The target was large ribosomal subunit protein uL6 from Lactobacillus acidophilus. The site combined strand residues, part of a helix and neighbouring loops, presenting both nonpolar and charged side chains.

Target sequence: MSRIGLKTIEVPDSVTVTKEGDNITVKGPKGELTRYFDPKITFEQNDGEINFSRSSESDKALHGTERANLASMIEGVLNGYKKTLKLIGVGYRAQAQGNKITLNVGYSHPVVLTAPEGVSVKATSATDVEVEGVSKQDVGQFAAEIRAVRPPEPYKGKGIRYVDEYVRRKEGKTGK

Starting minibinder, 69 residues: DLSPAEAEFRTAFGRFMIRVRRAMKAEFRRARGGDDDDDEAQEAFDEFLDRLYDRLFDIGYARWKAANQ

Co-folded model of the target and the binder:
């Protein structure tokens, strides 16, 4: 039994996966992605399922990585990826216009970041930011950049955090 | 509001400062043996980083403006 536990990847009817050379293109309702896949990993598509195989056991980690990447691309073009961030702190504000997010988070000047192609950013309120796109990596990376502008501090929890992020809190400073 | 060129500068600067801030906080923590218990030292260091960011921004923005006139 080949690694059936290698979890065949189901391809929804609305998603198309094609291979041209060593590049795999995934198209779906939310857009499309193209990625190079290592030719050591054999790709086979039958009946709306995709199987990856490998020529040797030494390629086990590579096989798992490439399978995970393809599954992520299918999910991204089907449903998209989203990260939501929250600004905590008096006077902290976010404003999005076009592909730019402007962060007023305690510095003397606003910090501006520009979303990469394929990633959208919105300020759903002055303190709530959404990052969306078809690429899990690009969405995660841009959201992480926003958070890194002012990561949460442990005393009052001020900063930019993911909405589901646990922030360890310390006892307050003497006198506040 | 921002021109594309100014937005590009501000994005590049914001990314640069994220890297600098992360590296300096890591070095601060390393120099203290990983000890994070001194709240006054931590606050003073954070205030220093904020002043450093503001100063580097003023210098970088002035240089960018001069180069784009």
């Amino acid at each position: 039994m080949s690694r059936i536990g290698l979890k065949t990847i189901e391809v929804p009817d609305s998603v198309t996966v094609t291979k041209e050379g060593d590049n795999i293109t995934v198209k779906g309702p939310k857009g499309e992605l193209t990625r190079y896949f290592d030719p050591k990993i054999t790709f086979e598509q039958n009946d709306g399922e995709i199987n990856f195989s490998r020529s040797s056991e030494s390629d086990k980690a590579l096989h798992g990585t490439e399978r995970a990447n393809l599954a992520s691309m299918i999910e991204g073009v089907l449903n998209g990826y989203k990260k939501t961030l929250k600004l905590i702190g008096v006077g902290y504000r976010a404003q999005a216009q076009g592909n730019k997010i402007t962060l007023n988070v305690g510095y003397s000047h606003p910090v501006v970041l520009t979303a990469p192609e394929g990633v959208s950013v919105k300020a759903t309120s002055a303190t709530d930011v959404e990052v969306e796109g078809v690429s899990k990596q690009d969405v995660g990376q841009f959201a992480a950049e926003i958070r890194a502008v002012r990561p949460p501090e442990p005393y009052k929890g001020k900063g930019i955090r993911y909405v589901d992020e646990y922030v360890r809190r310390k006892e307050g400073k003497t006198g506040k | 509001d921002l021109s594309p060129a100014e937005a590009e500068f501000r994005t590049a600067f914001g990314r640069f400062m994220i890297r600098v801030r992360r590296a300096m906080k890591a070095e601060f923590r390393r120099a203290r043996g990983g000890d994070d218990d001194d709240d006054e030292a931590q606050e003073a260091f954070d205030e220093f980083l904020d002043r450093l960011y503001d100063r580097l921004f003023d210098i970088g923005y002035a240089r960018w403006k001069a180069a784009n006139q």

All structures and outcomes described here were computed rather than measured, and may not reflect real binding.

In the starting design, binder helix 1 lay against target strand residues K100 and V112 to T114, and target helix residues E145, A148 and V149. Binder helix 2 met the target loops at Y107 to H109, R150 and Y155. All mutations were in the binder, and each variant was compared with the current lead, initially the starting design.

## Variant 1: R15->Y/I18->Y

There was reason to expect that R15->Y/I18->Y made binding much weaker. In helix 1 of the current lead, R15 formed a salt bridge with target E145 and a hydrogen bond to the backbone of target T114, while I18 rested against target E145, A148 and V149. The variant could not be placed reliably on the target. The aromatic rings may have crowded this surface, but their separate effects were unresolved.

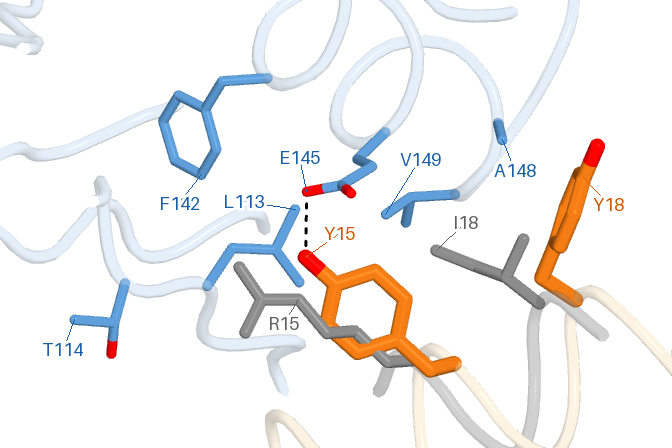
R15->Y/I18->Y, with old side chains in gray, new ones in orange, and target residues including T114, E145, A148 and V149 in blue. Each close-up shows one of several predicted models, with close polar atoms joined by dashes; the discussion ignores those that don't recur across predictions.

## Variant 2: A7->K

For the A7->K variant, predicted affinity fell sharply relative to the current lead. A7, in helix 1, had sat against target K100, and the variant had no dependable binding arrangement. A long, positive side chain beside a target lysine plausibly brought both crowding and repulsion.

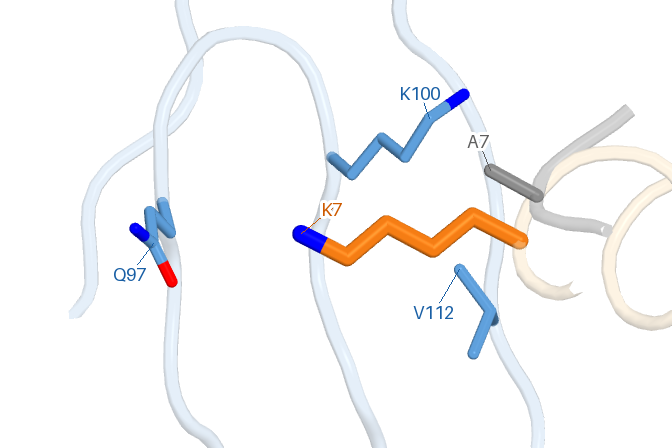
A7->K with target Q97, K100 and V112.

## Variant 3: F57->Q

The F57->Q variant, set against the current lead, was predicted to be a much weaker binder. F57, in helix 2, had leaned on target H109, and with glutamine the binder's placement became uncertain. A flexible, polar amide was probably a poor substitute for a flat aromatic surface against the histidine ring.

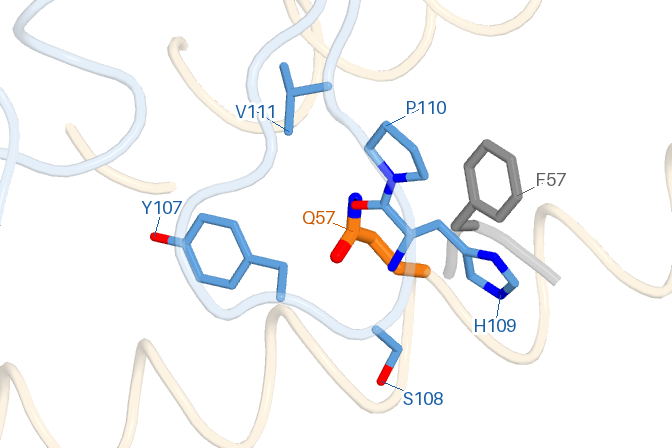
F57->Q with target residues Y107 to V111.

## Variant 4: R21->E/R55->I

Computed binding strength for R21->E/R55->I seemed far lower than for the current lead. R21, in helix 1, had been close to the like charge of target R150, whereas R55, in helix 2, had no persistent target contact. Reversing the charge at position 21 might have been expected to help, yet no reliable complex emerged. The earlier contacts did not explain the loss.

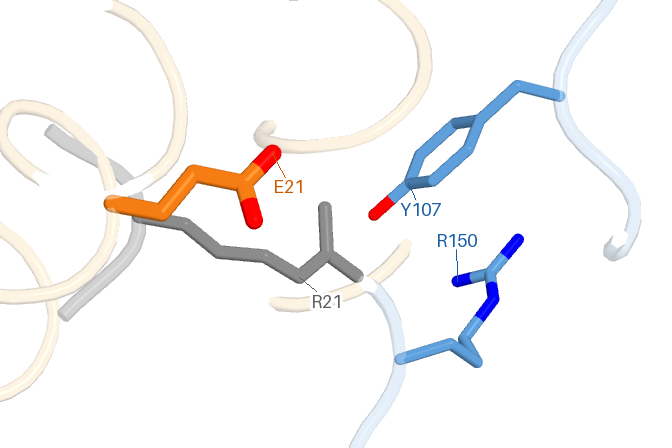
R21->E with target Y107 and R150.

## Variant 5: R15->N/E43->Y

R15->N/E43->Y was flagged as making little difference to predicted affinity, and was not carried forward. N15 gave up the arginine's bonds to target E145 and T114 and only grazed target L113. In helix 2, E43 had scarcely reached target K173, whereas Y43 lay against target E153 and Y155. Binder I18 also gained contact with target L113, and binder D54 with target Y107. These gains may have offset the losses at position 15, or the arginine may have contributed less than its contacts suggested.

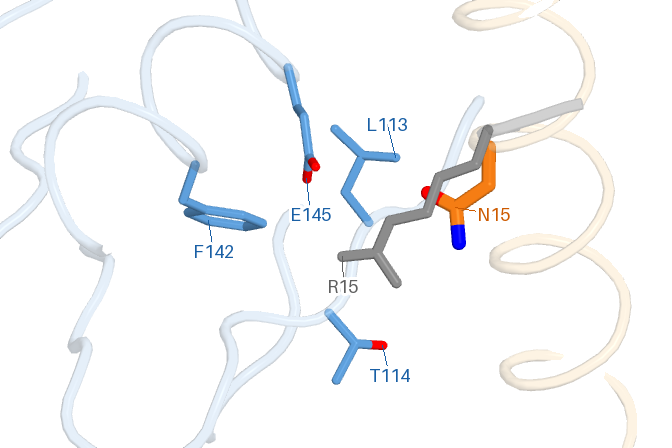
R15->N with target L113, T114, F142 and E145.

## Variant 6: L2->R/R21->N

L2->R/R21->N tended to worsen modelled binding greatly. L2, in the binder's opening loop, had made a nonpolar contact with target V112, and R21 had been near target R150. No trustworthy placement was found for the variant. Arginine may have suited the valine poorly, but the change at position 21 could equally have been responsible.

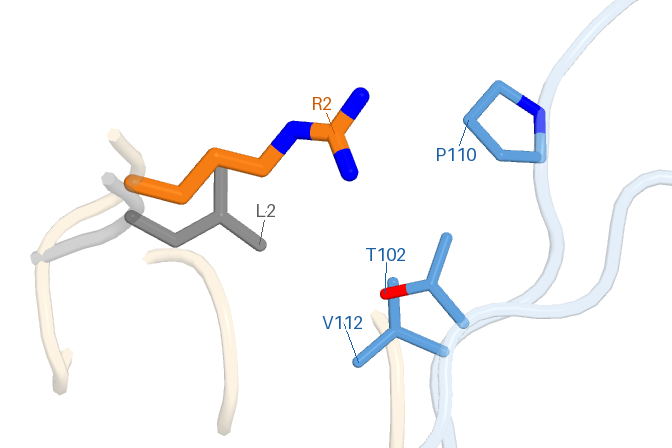
L2->R, overlaid on the earlier design's pose, with target T102, P110 and V112.

## Variant 7: I18->Q/R21->G

I18->Q/R21->G was expected to make binding much weaker. The variant had no well-defined position on the target, so only the earlier contacts offered clues. Glutamine put a polar group where I18 had covered nonpolar target A148 and V149. Glycine removed the charge near target R150 but may have destabilized binder helix 1, and either mutation could have caused the loss.

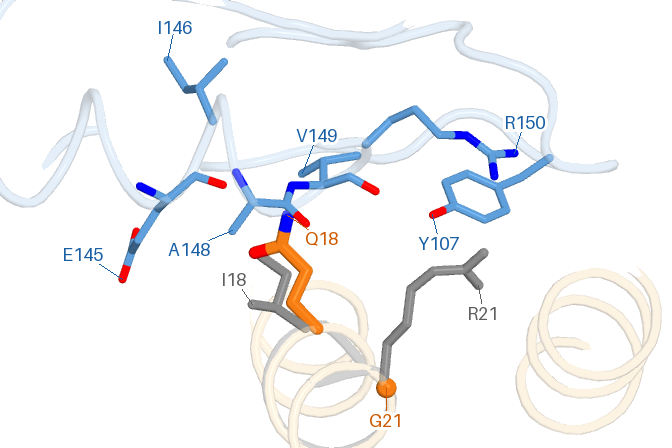
I18->Q/R21->G, overlaid on the earlier design's pose, with target Y107, E145, A148, V149 and R150.

## Variant 8: Y53->N

For the Y53->N variant, predicted affinity rose greatly, and it became the current lead. N53, in helix 2, touched target Y107 as the tyrosine had. The new contacts appeared on binder helix 1: R10 and T11 formed hydrogen bonds to the target backbone at P110 and V112, respectively, and R21 settled against target Y107. The smaller side chain may have allowed the binder to seat more closely along the target's loop and strand.

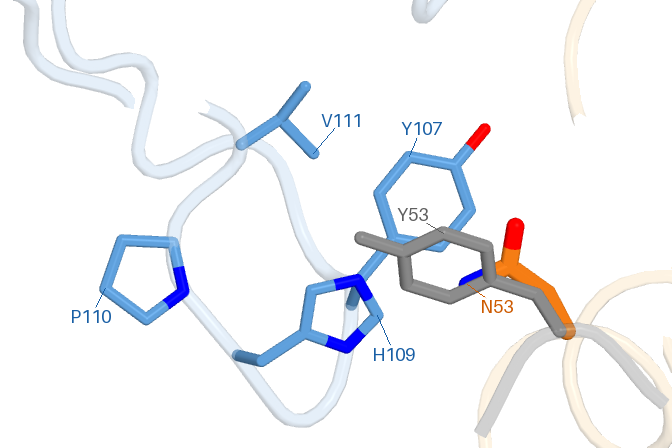
Y53->N with target Y107, H109, P110 and V111.

## Variant 9: D39->Y/D54->N

The D39->Y/D54->N variant, set against the current lead, was predicted to be a stronger binder, and both helix 2 mutations were carried forward alongside N53. D39 had touched and hydrogen-bonded to target Y155. Y39 spread across target P154, Y155 and K170 and formed a hydrogen bond with target R168, while binder Q42, E43 and D46 gained contacts with target Y155. N54 kept the aspartate's contact and hydrogen bonds with target S108. The broader coverage of the target loops offered a plausible explanation, but removing the charge at position 54 may also have mattered, and neither mutation was tested alone.

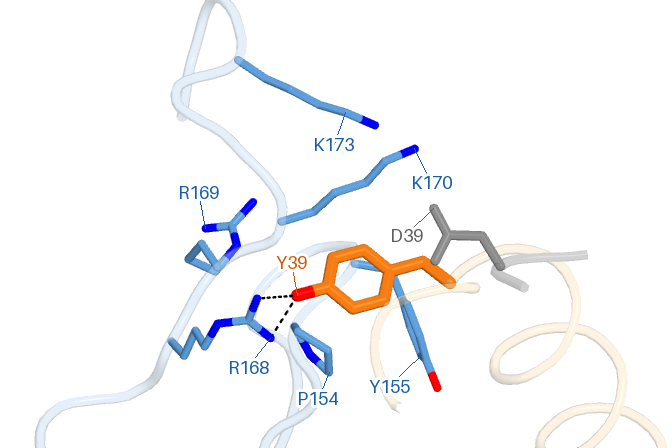
D39->Y with target P154, Y155, R168 and K170.

## Variant 10: I18->V

Modelled binding strength for I18->V seemed lower than for the current lead. I18 had reached both A148 and V149 on the target helix, whereas the shorter valine reached only A148. Nearby, binder R15 lost its hydrogen bond to target T114 and its close packing against target E145. A new salt bridge between binder E43 and target K156 apparently did not compensate, suggesting that isoleucine's extra carbon helped fill this nonpolar patch.

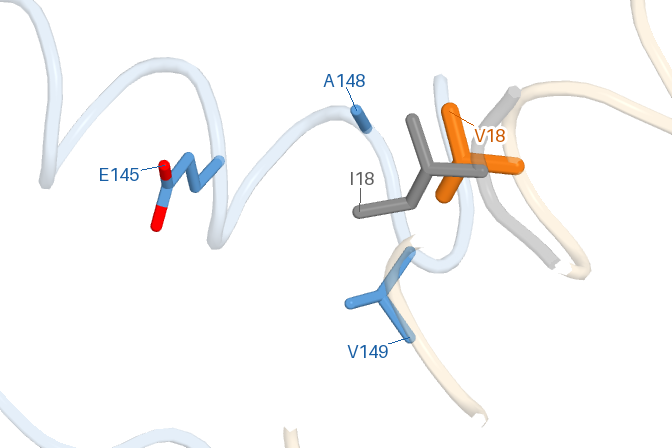
I18->V with target E145, A148 and V149.

## Variant 11: R15->P

R15->P was flagged for a large predicted loss of affinity. Proline touched target L113 but made none of the arginine's bonds to target T114 and E145. Binder L2 and A7 lost their target contacts, and binder T11 lost its backbone hydrogen bond with target V112. Binder F13 instead met target H109, and binder M17 met target Y107 and V111. Since asparagine had been tolerated here alongside E43->Y, distortion of helix 1 by proline was a likelier cause than the missing salt bridge alone.

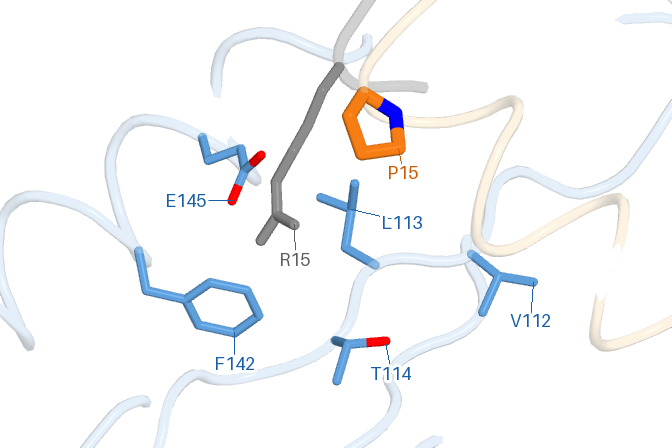
R15->P with target V112, L113, T114, F142 and E145.

## Variant 12: N53->Y/F57->Y

N53->Y/F57->Y tended to worsen computed binding severely. The restored Y53 contacted target H109 as well as Y107, and Y57 stayed against target H109 as the phenylalanine had. Binder R10 lost its hydrogen bond to target P110, and binder Y39 lost contact with target P154. Together with variant 8, this suggested that bulk at position 53 hindered seating. The effect of the added hydroxyl at position 57 could not be separated.

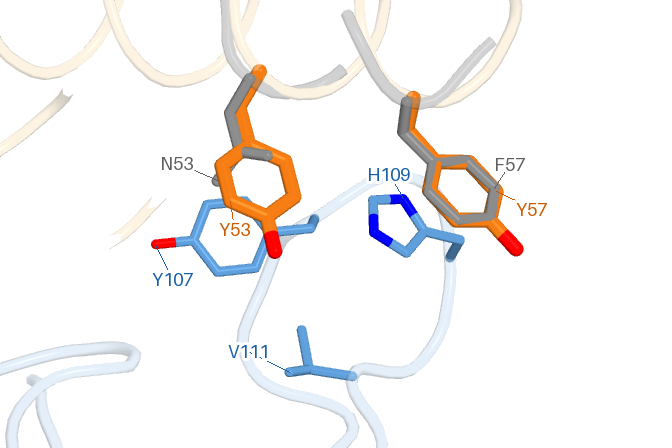
N53->Y/F57->Y with target Y107, H109 and V111.

## Variant 13: R10->L

There was reason to expect that R10->L made binding neither appreciably stronger nor weaker, and the current lead was retained. Leucine kept this helix 1 position against target V112 but lost the hydrogen bond to target P110. Binder L2 lost contact with target V112, and binder T11 lost part of its hold on the target strand. Meanwhile, binder F13, E43 and D46 gained contacts with target H109, K156 and Y155, respectively. The changes may have balanced, with nonpolar contact sufficient at position 10.

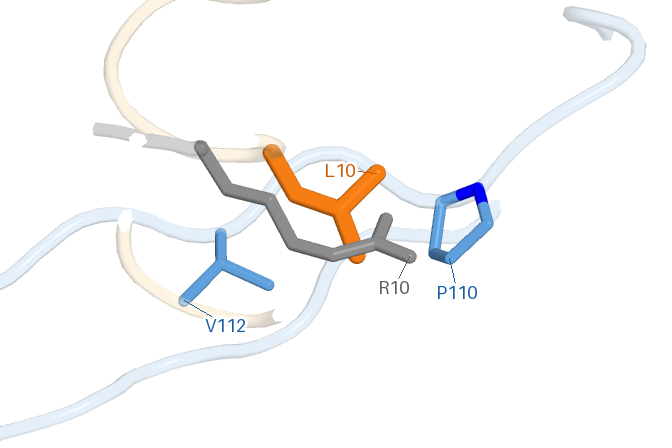
R10->L with target P110 and V112.

## Variant 14: D50->S

For the D50->S variant, predicted affinity fell relative to the current lead. D50, in helix 2, had formed a salt bridge with target R150. Serine replaced it with a hydrogen bond and also touched target Y107. Despite some added contact from helix 1, binder Y39 lost target P154, binder Q42 and D46 lost interactions with target Y155, and D46 approached the like charge of target E153. The salt bridge probably helped hold helix 2 against this target loop.

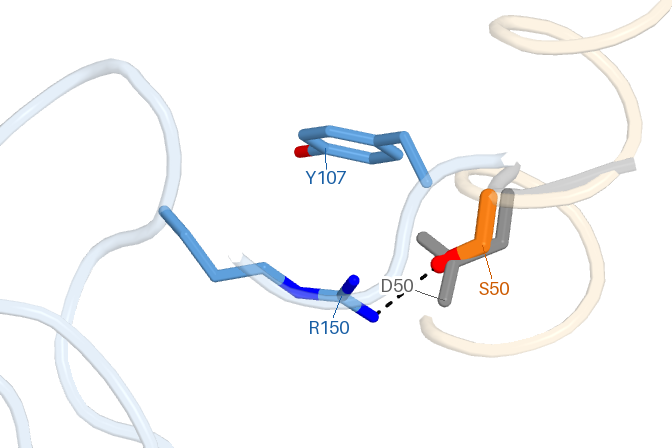
D50->S with target Y107 and R150.

## Variant 15: I18->F/R21->W

The I18->F/R21->W variant, set against the current lead, was modelled as a much weaker binder. F18 touched target A148 but no longer V149. W21 lay against target P151, giving up the arginine's hydrogen bond and contact with target Y107. Binder N53 and N54 gained contacts with target H109 and Y107, respectively, but binder R15 lost its packing against target E145, and binder E43 and D46 lost interactions with target Y155. The large rings may have shifted the binder, although neither could be singled out.

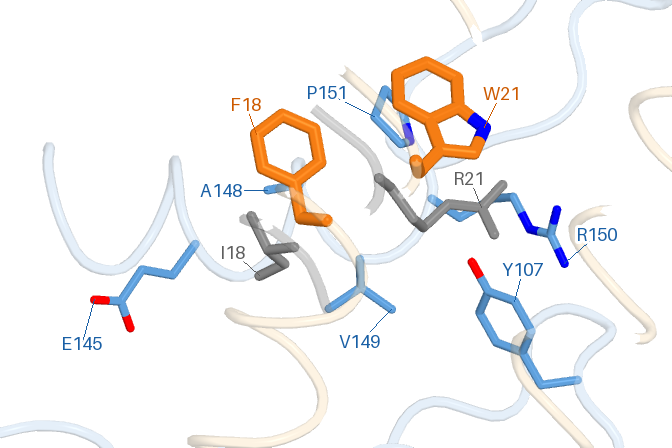
I18->F/R21->W with target Y107, A148, V149, R150 and P151.

## Final design and target preferences

The best design overall was variant 9, which carried D39->Y/Y53->N/D54->N and was predicted to bind much more strongly than the starting design, with a confidently modelled interface.

Final sequence: DLSPAEAEFRTAFGRFMIRVRRAMKAEFRRARGGDDDDYEAQEAFDEFLDRLNNRLFDIGYARWKAANQ

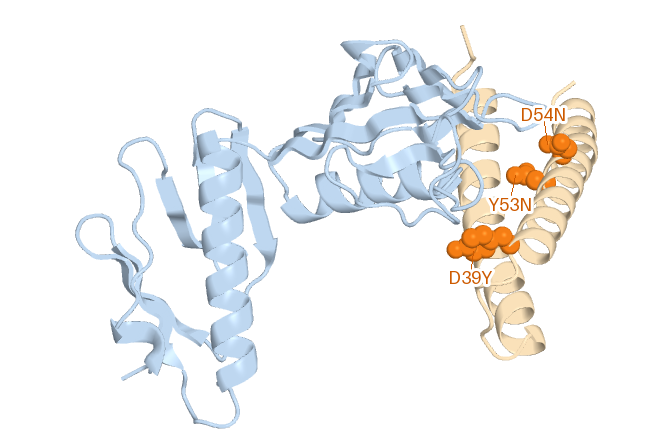
The final complex, with the target in pale blue, the binder in pale orange, and side chains that differ from the start as orange spheres.

Along binder helix 1, the predictions favored alanine over lysine at position 7, beside target K100, and isoleucine over valine at position 18, spanning target A148 and V149. Binder T11 hydrogen-bonded to the target strand but was never varied, and position 10 accepted arginine or leucine against target V112. Binder R15 paired with target E145, though asparagine was tolerated alongside Y43. Binder L2, against target V112, and R21, against target Y107, appeared safest left in place: every replacement fared poorly, although always with a second mutation.

Along binder helix 2, the predictions favored a compact asparagine at position 53 beside target Y107, an acidic side chain at 50 for target R150, and an aromatic ring at 57 against target H109. They also favored the combination of tyrosine at 39, by target P154 and Y155, with asparagine at 54, hydrogen-bonded to target S108. They disfavored tyrosine at 53, proline at 15, and the paired changes that put aromatic or polar side chains at 18.